Target, a PD(D/E)XK endonuclease domain-containing protein from the Parcubacteria group: MVSKGTQRKGDVAVTRAIASFTEVGWDVALPVSESARYDLIIDTGLELKRVQVKFTSTVEVDLRRIHSNSKGYAIKKYKSKDFDWLYVLKENGDEFLIREDLGGRSTIRPQPKHRLNEEGAAERSATRLEPEGT

Starting binder, a 73-residue miniprotein: NEIFERLVIIFQRQIDHFKRILEELAGSSSSSARRIKRMARYMIRKLKRLKLIAELFAGGEDPRDVPAILRAR

Modelled complex:
Amino acid sequence: MVSKGTQRKGDVAVTRAIASFTEVGWDVALPVSESARYDLIIDTGLELKRVQVKFTSTVEVDLRRIHSNSKGYAIKKYKSKDFDWLYVLKENGDEFLIREDLGGRSTIRPQPKHRLNEEGAAERSATRLEPEGT
Amino acid sequence: NEIFERLVIIFQRQIDHFKRILEELAGSSSSSARRIKRMARYMIRKLKRLKLIAELFAGGEDPRDVPAILRAR
């Protein structure tokens, strides 16, 4: 079961991901299949990667997914072959791309090494959380 | 940043593309035509949501505000 608010945040994250990957110089494809276990395909020019996109308002990203049937729903985990990379948009606008195998994990906490842009743009939030006027 | 303005244009072109597919198949009731039309409708709905978000980002909206703005619309 996916709430409307969860879908809106997911759509925001997808839109940001498409923009960021395009600016990196990668080609982005959207799956037409509603059943796909990933949100995007990225062509880096050297390889094709299946990318899952997540939005989070917390320090950890929930990697569980909900499986619904006629009796209710169940919580399942992504498998290694469901996607290759994980893109994360945090509520504060920070972006992360995690290229590690995450199969079997329930959560992951994006680390500084995962920042999409290793320049200081996304990292500086610790010194500018409040106030933004510095 | 002009990237979001470019995405608005790209998303609209894709919406128009899928709308033309729906128009071309409007008179067909074959099972393959029905599947293609379902896919086209799904893609149009999805692209419209992404286009609206890109428009908001092109207008300078804070990512933290966008979900609430979408709910109000």

The site centred on a target helix where V12, V14, T15, I18 and A19 offered a largely nonpolar surface among the charged R8, K9, D11, R16 and E23. Binder helix 1 lay near target A19, helix 2 covered the middle and a target loop bearing V32, and helix 3 reached target R8. The structures and binding effects described here, however plausible, were computed rather than measured.

## Round 1: I53->D

The sequence containing I53->D was predicted to bind far more loosely than the start. In helix 2, I53 had rested against target D11, V12 and T15. Aspartate formed a salt bridge with target R8 and a hydrogen bond to T15, but these probably could not repay burying a charge beside target V12 and the acidic D11.

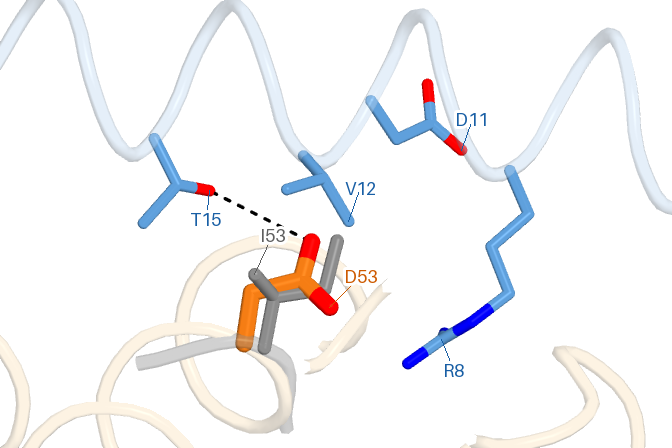
I53->D (old side chain gray, new orange) with target R8, D11, V12 and T15 (blue). Each close-up shows one of several predicted models, with close polar atoms joined by dashes; only those that persist from model to model count as bonds in the text.

## Round 2: K46->V + L70->M

With K46->V + L70->M, predicted binding went down. In helix 2, valine gave up the lysine's marginal contact with target P31; in helix 3, methionine met target R8 as leucine had. These small differences did not explain the decline.

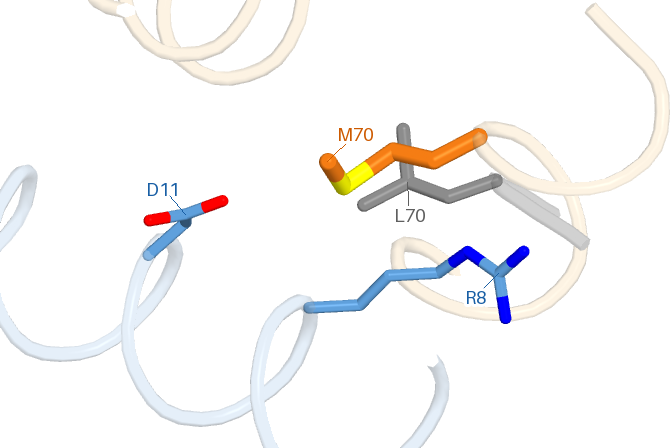
L70->M with target R8 and D11.

## Round 3: M43->F

For M43->F, the model expected binding to fall sharply. Both side chains reached target V32 from helix 2, but binder Y42 lost its own contact there. The rigid ring may have fitted this loop less well than flexible methionine.

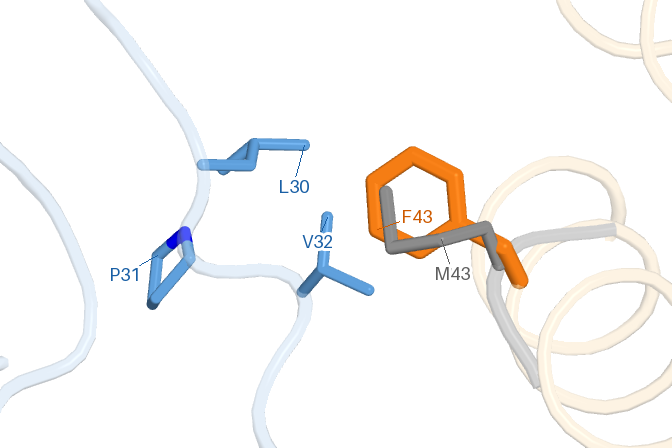
M43->F with target L30, P31 and V32.

## Round 4: L7->N

The sequence containing L7->N was predicted to bind much more loosely. Leucine in helix 1 had covered target I18 and A19, which asparagine only grazed, and binder I3 lost target T22. A polar amide apparently suited this nonpolar patch poorly.

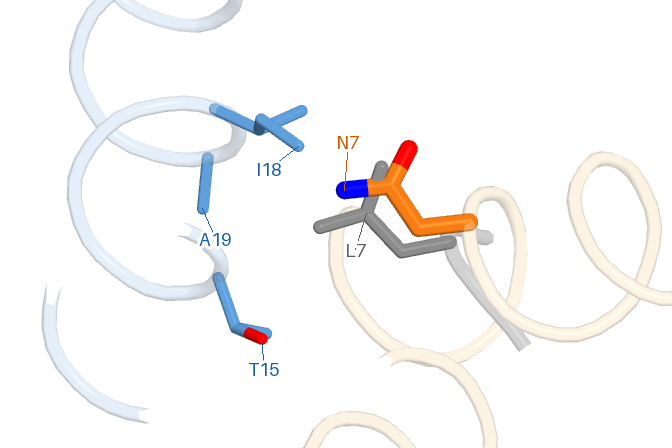
L7->N with target T15, I18 and A19.

## Round 5: D65->G + R71->A

With D65->G + R71->A, predicted binding went up, and both helix 3 changes were kept. Position 65 had no lasting contact before or after, and alanine surrendered the arginine's contact with target R8. Binder R49 now leaned on target Q7 and D11, and binder I53 on target R8. Relieved repulsion between the arginines may have helped, though neither change was tested alone.

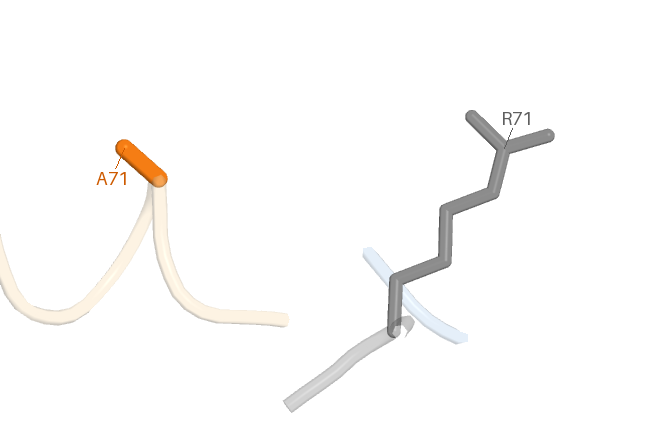
R71->A, with the old binder overlaid on the new pose and no target residue near enough to draw.

## Round 6: F11->I

For F11->I, the model expected binding to fall below that of the best design so far. The ring had reached target I18 from helix 1; isoleucine, probably too short, made no stable contact. The pose shifted, and binder L70 left target R8 and K9.

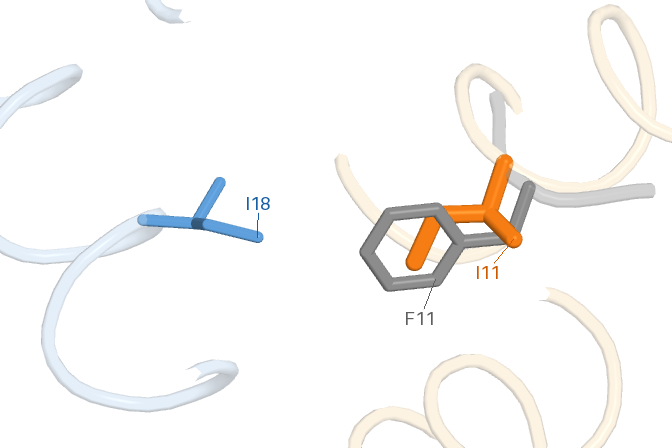
F11->I with target I18.

## Round 7: L7->P

The sequence containing L7->P was predicted to bind far more loosely. Proline retained target A19 but lost I18, and binder I3 again left target T22. Lacking a backbone amide hydrogen, proline may also have disturbed helix 1.

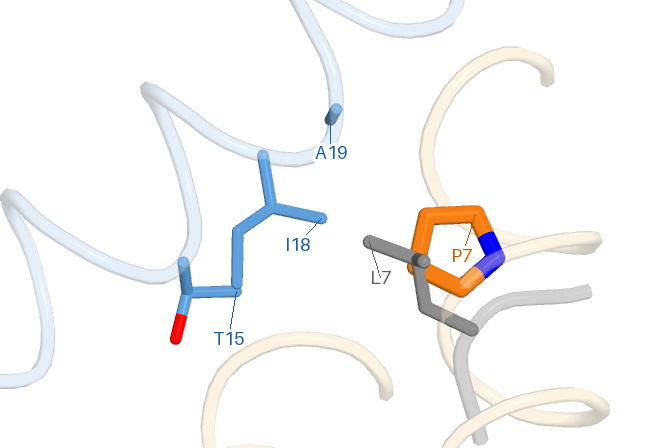
L7->P with target T15, I18 and A19.

## Round 8: F57->S + L70->F

With F57->S + L70->F, computed binding went down. F57 in helix 2 had lain against target V12 and R16, and L70 in helix 3 against target R8, K9 and F55. Neither replacement held a steady contact, so either loss could have mattered.

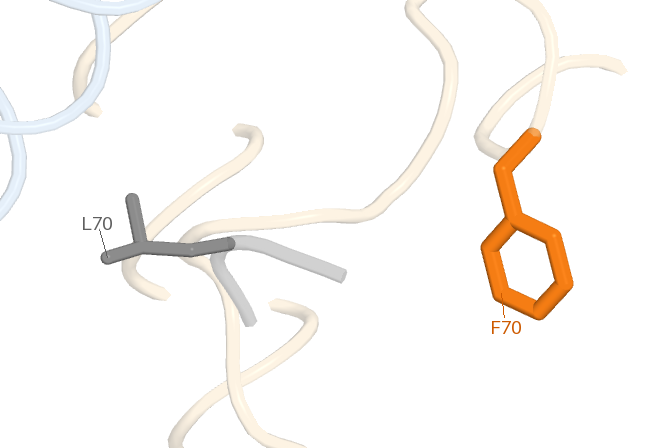
L70->F, with the old binder overlaid on the new pose and no target residue near enough to draw.

## Round 9: I3->F

For I3->F, the model expected binding to fall. Near the start of helix 1, isoleucine had nestled against target A19, T22 and E23. Phenylalanine held none of them, and binder L7 lost target A19, suggesting that the ring did not fit.

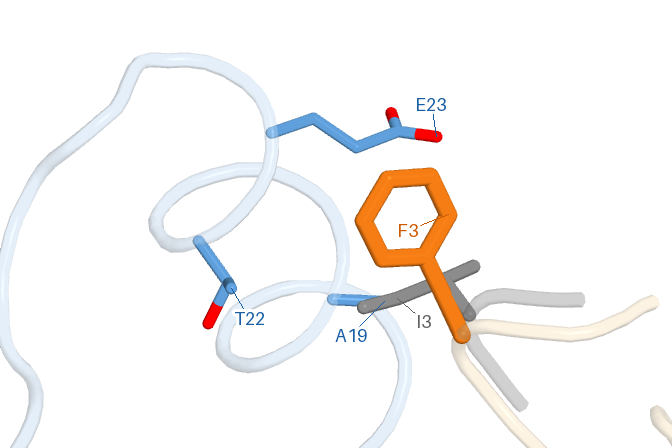
I3->F with target A19, T22 and E23.

## Round 10: L7->F + R64->T

The sequence containing L7->F + R64->T was predicted to bind more loosely. F7 kept target I18 but exchanged A19 for T22. In helix 3, threonine touched target V12, replacing an arginine close to the like-charged target R16. The pose shifted and binder L70 lost target R8 and K9, perhaps outweighing any electrostatic relief.

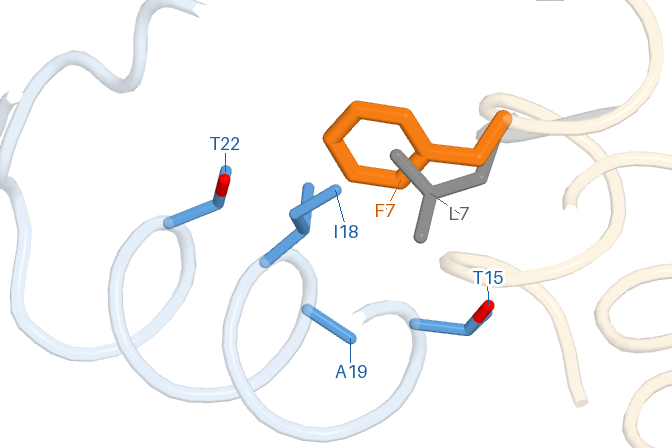
L7->F with target T15, I18, A19 and T22.

## Round 11: I53->N

With I53->N, predicted binding went down steeply. Asparagine kept target V12 and T15 but lost R8 and D11, and the pose moved. Since a neutral amide also fared badly here, polarity, and not just aspartate's charge, seemed to be the difficulty.

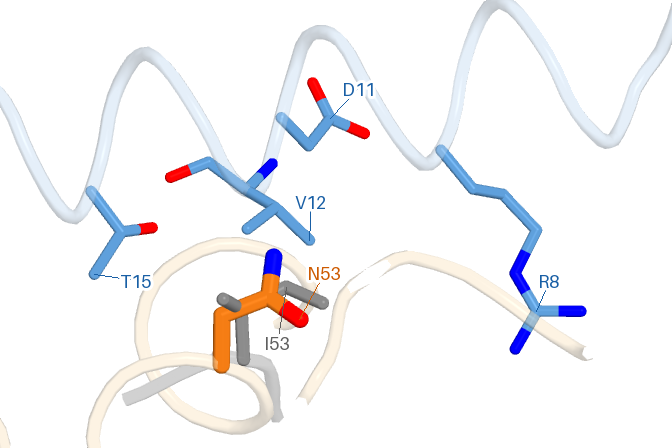
I53->N with target R8, D11, V12 and T15.

## Round 12: F4->Y + Y42->N

For F4->Y + Y42->N, the model expected binding to hold roughly level, and the pair was not kept. In helix 1, tyrosine preserved contact with target T15 and A19 but not R16. In helix 2, asparagine replaced packing against target E34 with a hydrogen bond. Both changes may have been tolerated, or their effects may have cancelled.

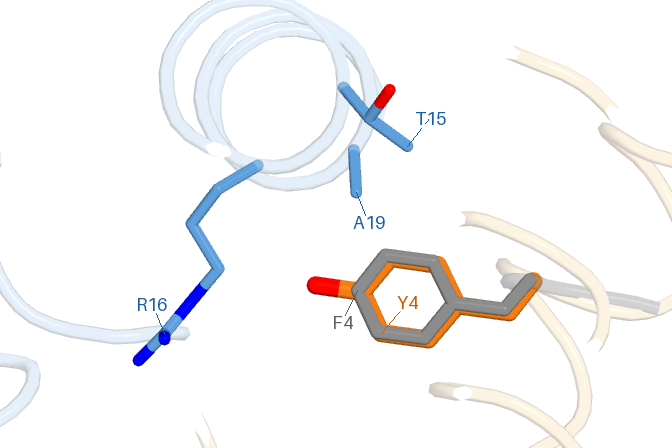
F4->Y with target T15, R16 and A19.

## Round 13: I53->V + V66->I

The sequence containing I53->V + V66->I was predicted to bind more tightly and became the best design so far. Valine, still nonpolar and branched, kept target D11, V12 and T15 while releasing R8. In helix 3, isoleucine added target F55 to contacts with V12, L89 and E91. Trimming one side chain and extending another may have improved the fit, but their contributions were not separated.

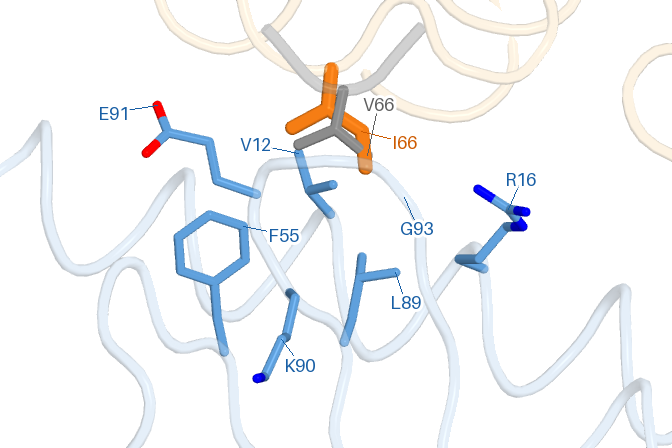
V66->I with target residues including V12, F55, L89 and E91.

## Round 14: P67->L

With P67->L, predicted binding went up, and the change was carried forward. Proline in helix 3 had merely brushed target E91, whereas leucine settled among target R8, K9, V12 and F55. Binder R49 also gained a hydrogen bond to target Q7. The new packing probably more than compensated for binder I66 losing target F55, L89 and E91.

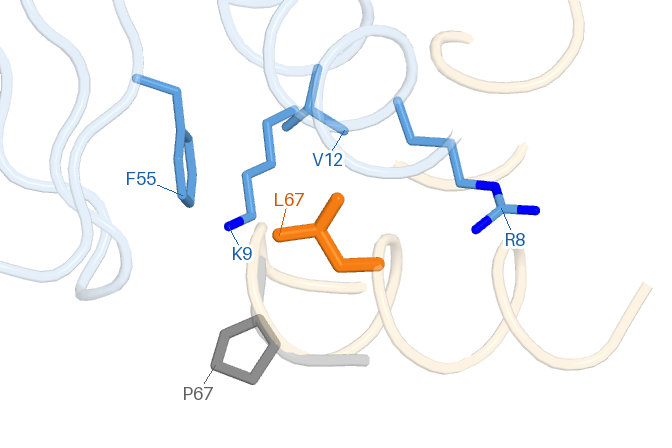
P67->L with target R8, K9, V12 and F55, the old binder overlaid on the new pose.

## Round 15: F57->Y + R64->K

For F57->Y + R64->K, the model expected binding to stay about the same, and neither was adopted. Tyrosine retained target V12, T15 and R16 and added a hydrogen bond to the V12 backbone, while lysine met target E91 as arginine had. The new bond may only have repaid the hydroxyl's loss of water.

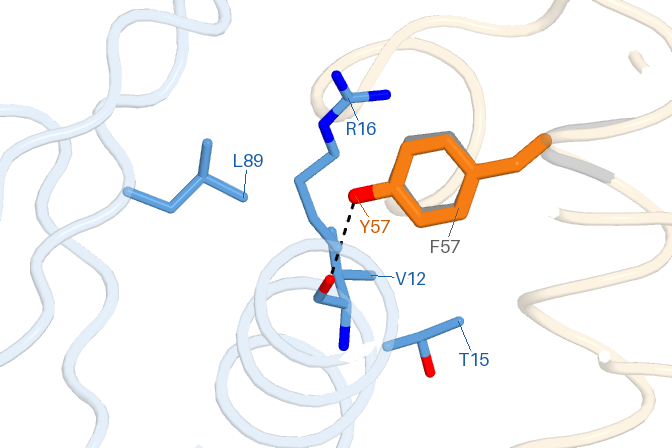
F57->Y with target V12, T15, R16 and L89.

## Round 16: I66->L + A71->G

The sequence containing I66->L + A71->G was predicted to bind more loosely. Position 66 still touched target V12 and position 71 still skimmed target R8, but binder P63 and L67 both lost target V12. Altered branching or glycine's flexibility could have unsettled helix 3.

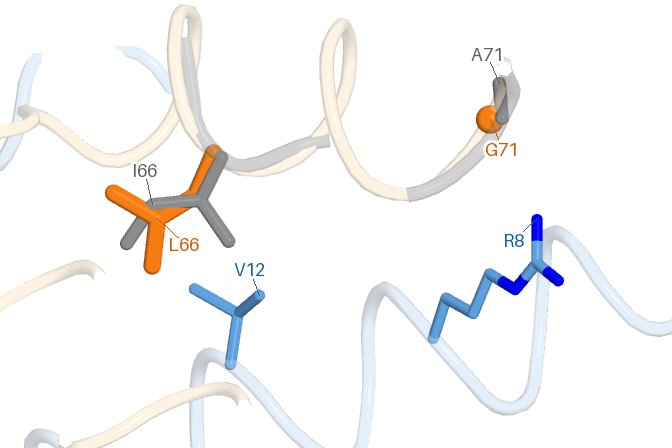
I66->L + A71->G with target R8 and V12.

## What the predictions favored

The best design came from round 14 and carried I53->V + D65->G + V66->I + P67->L + R71->A. It was predicted to bind far better than the start, through a confidently modelled interface.

Final binder: NEIFERLVIIFQRQIDHFKRILEELAGSSSSSARRIKRMARYMIRKLKRLKLVAELFAGGEDPRGILAILAAR

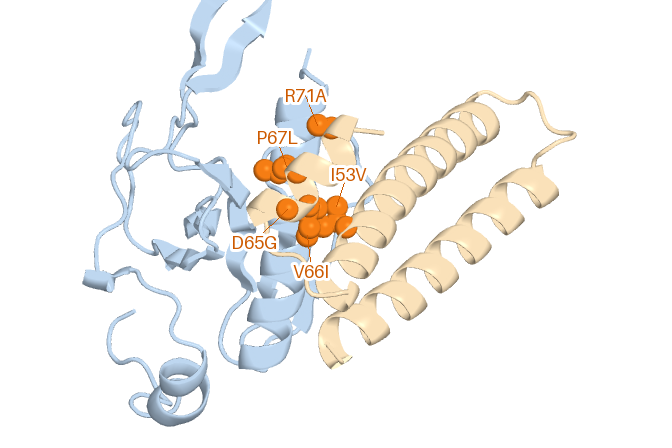
The final complex, target pale blue and binder pale orange, with side chains that differ from the start as orange spheres.

The predictions favored nonpolar side chains of the appropriate size along the target helix. Binder I3, L7 and F11 covered the region around target I18 and A19, a small branched residue at 53 and an aromatic at 57 met target V12 and T15, and binder I66 and L67 closed around target V12, with the leucine also reaching target F55. Flexible M43 suited the target's V32 loop. Binder R49, never varied, supplied polar links to target Q7 and D11.

They disfavored polar residues at binder positions 7 and 53, proline at 7, phenylalanine at 3 or 43, and a shorter side chain at 11. Less certainly, since the evidence came from a paired change, they favored removing the positive charge at 71, beside target R8.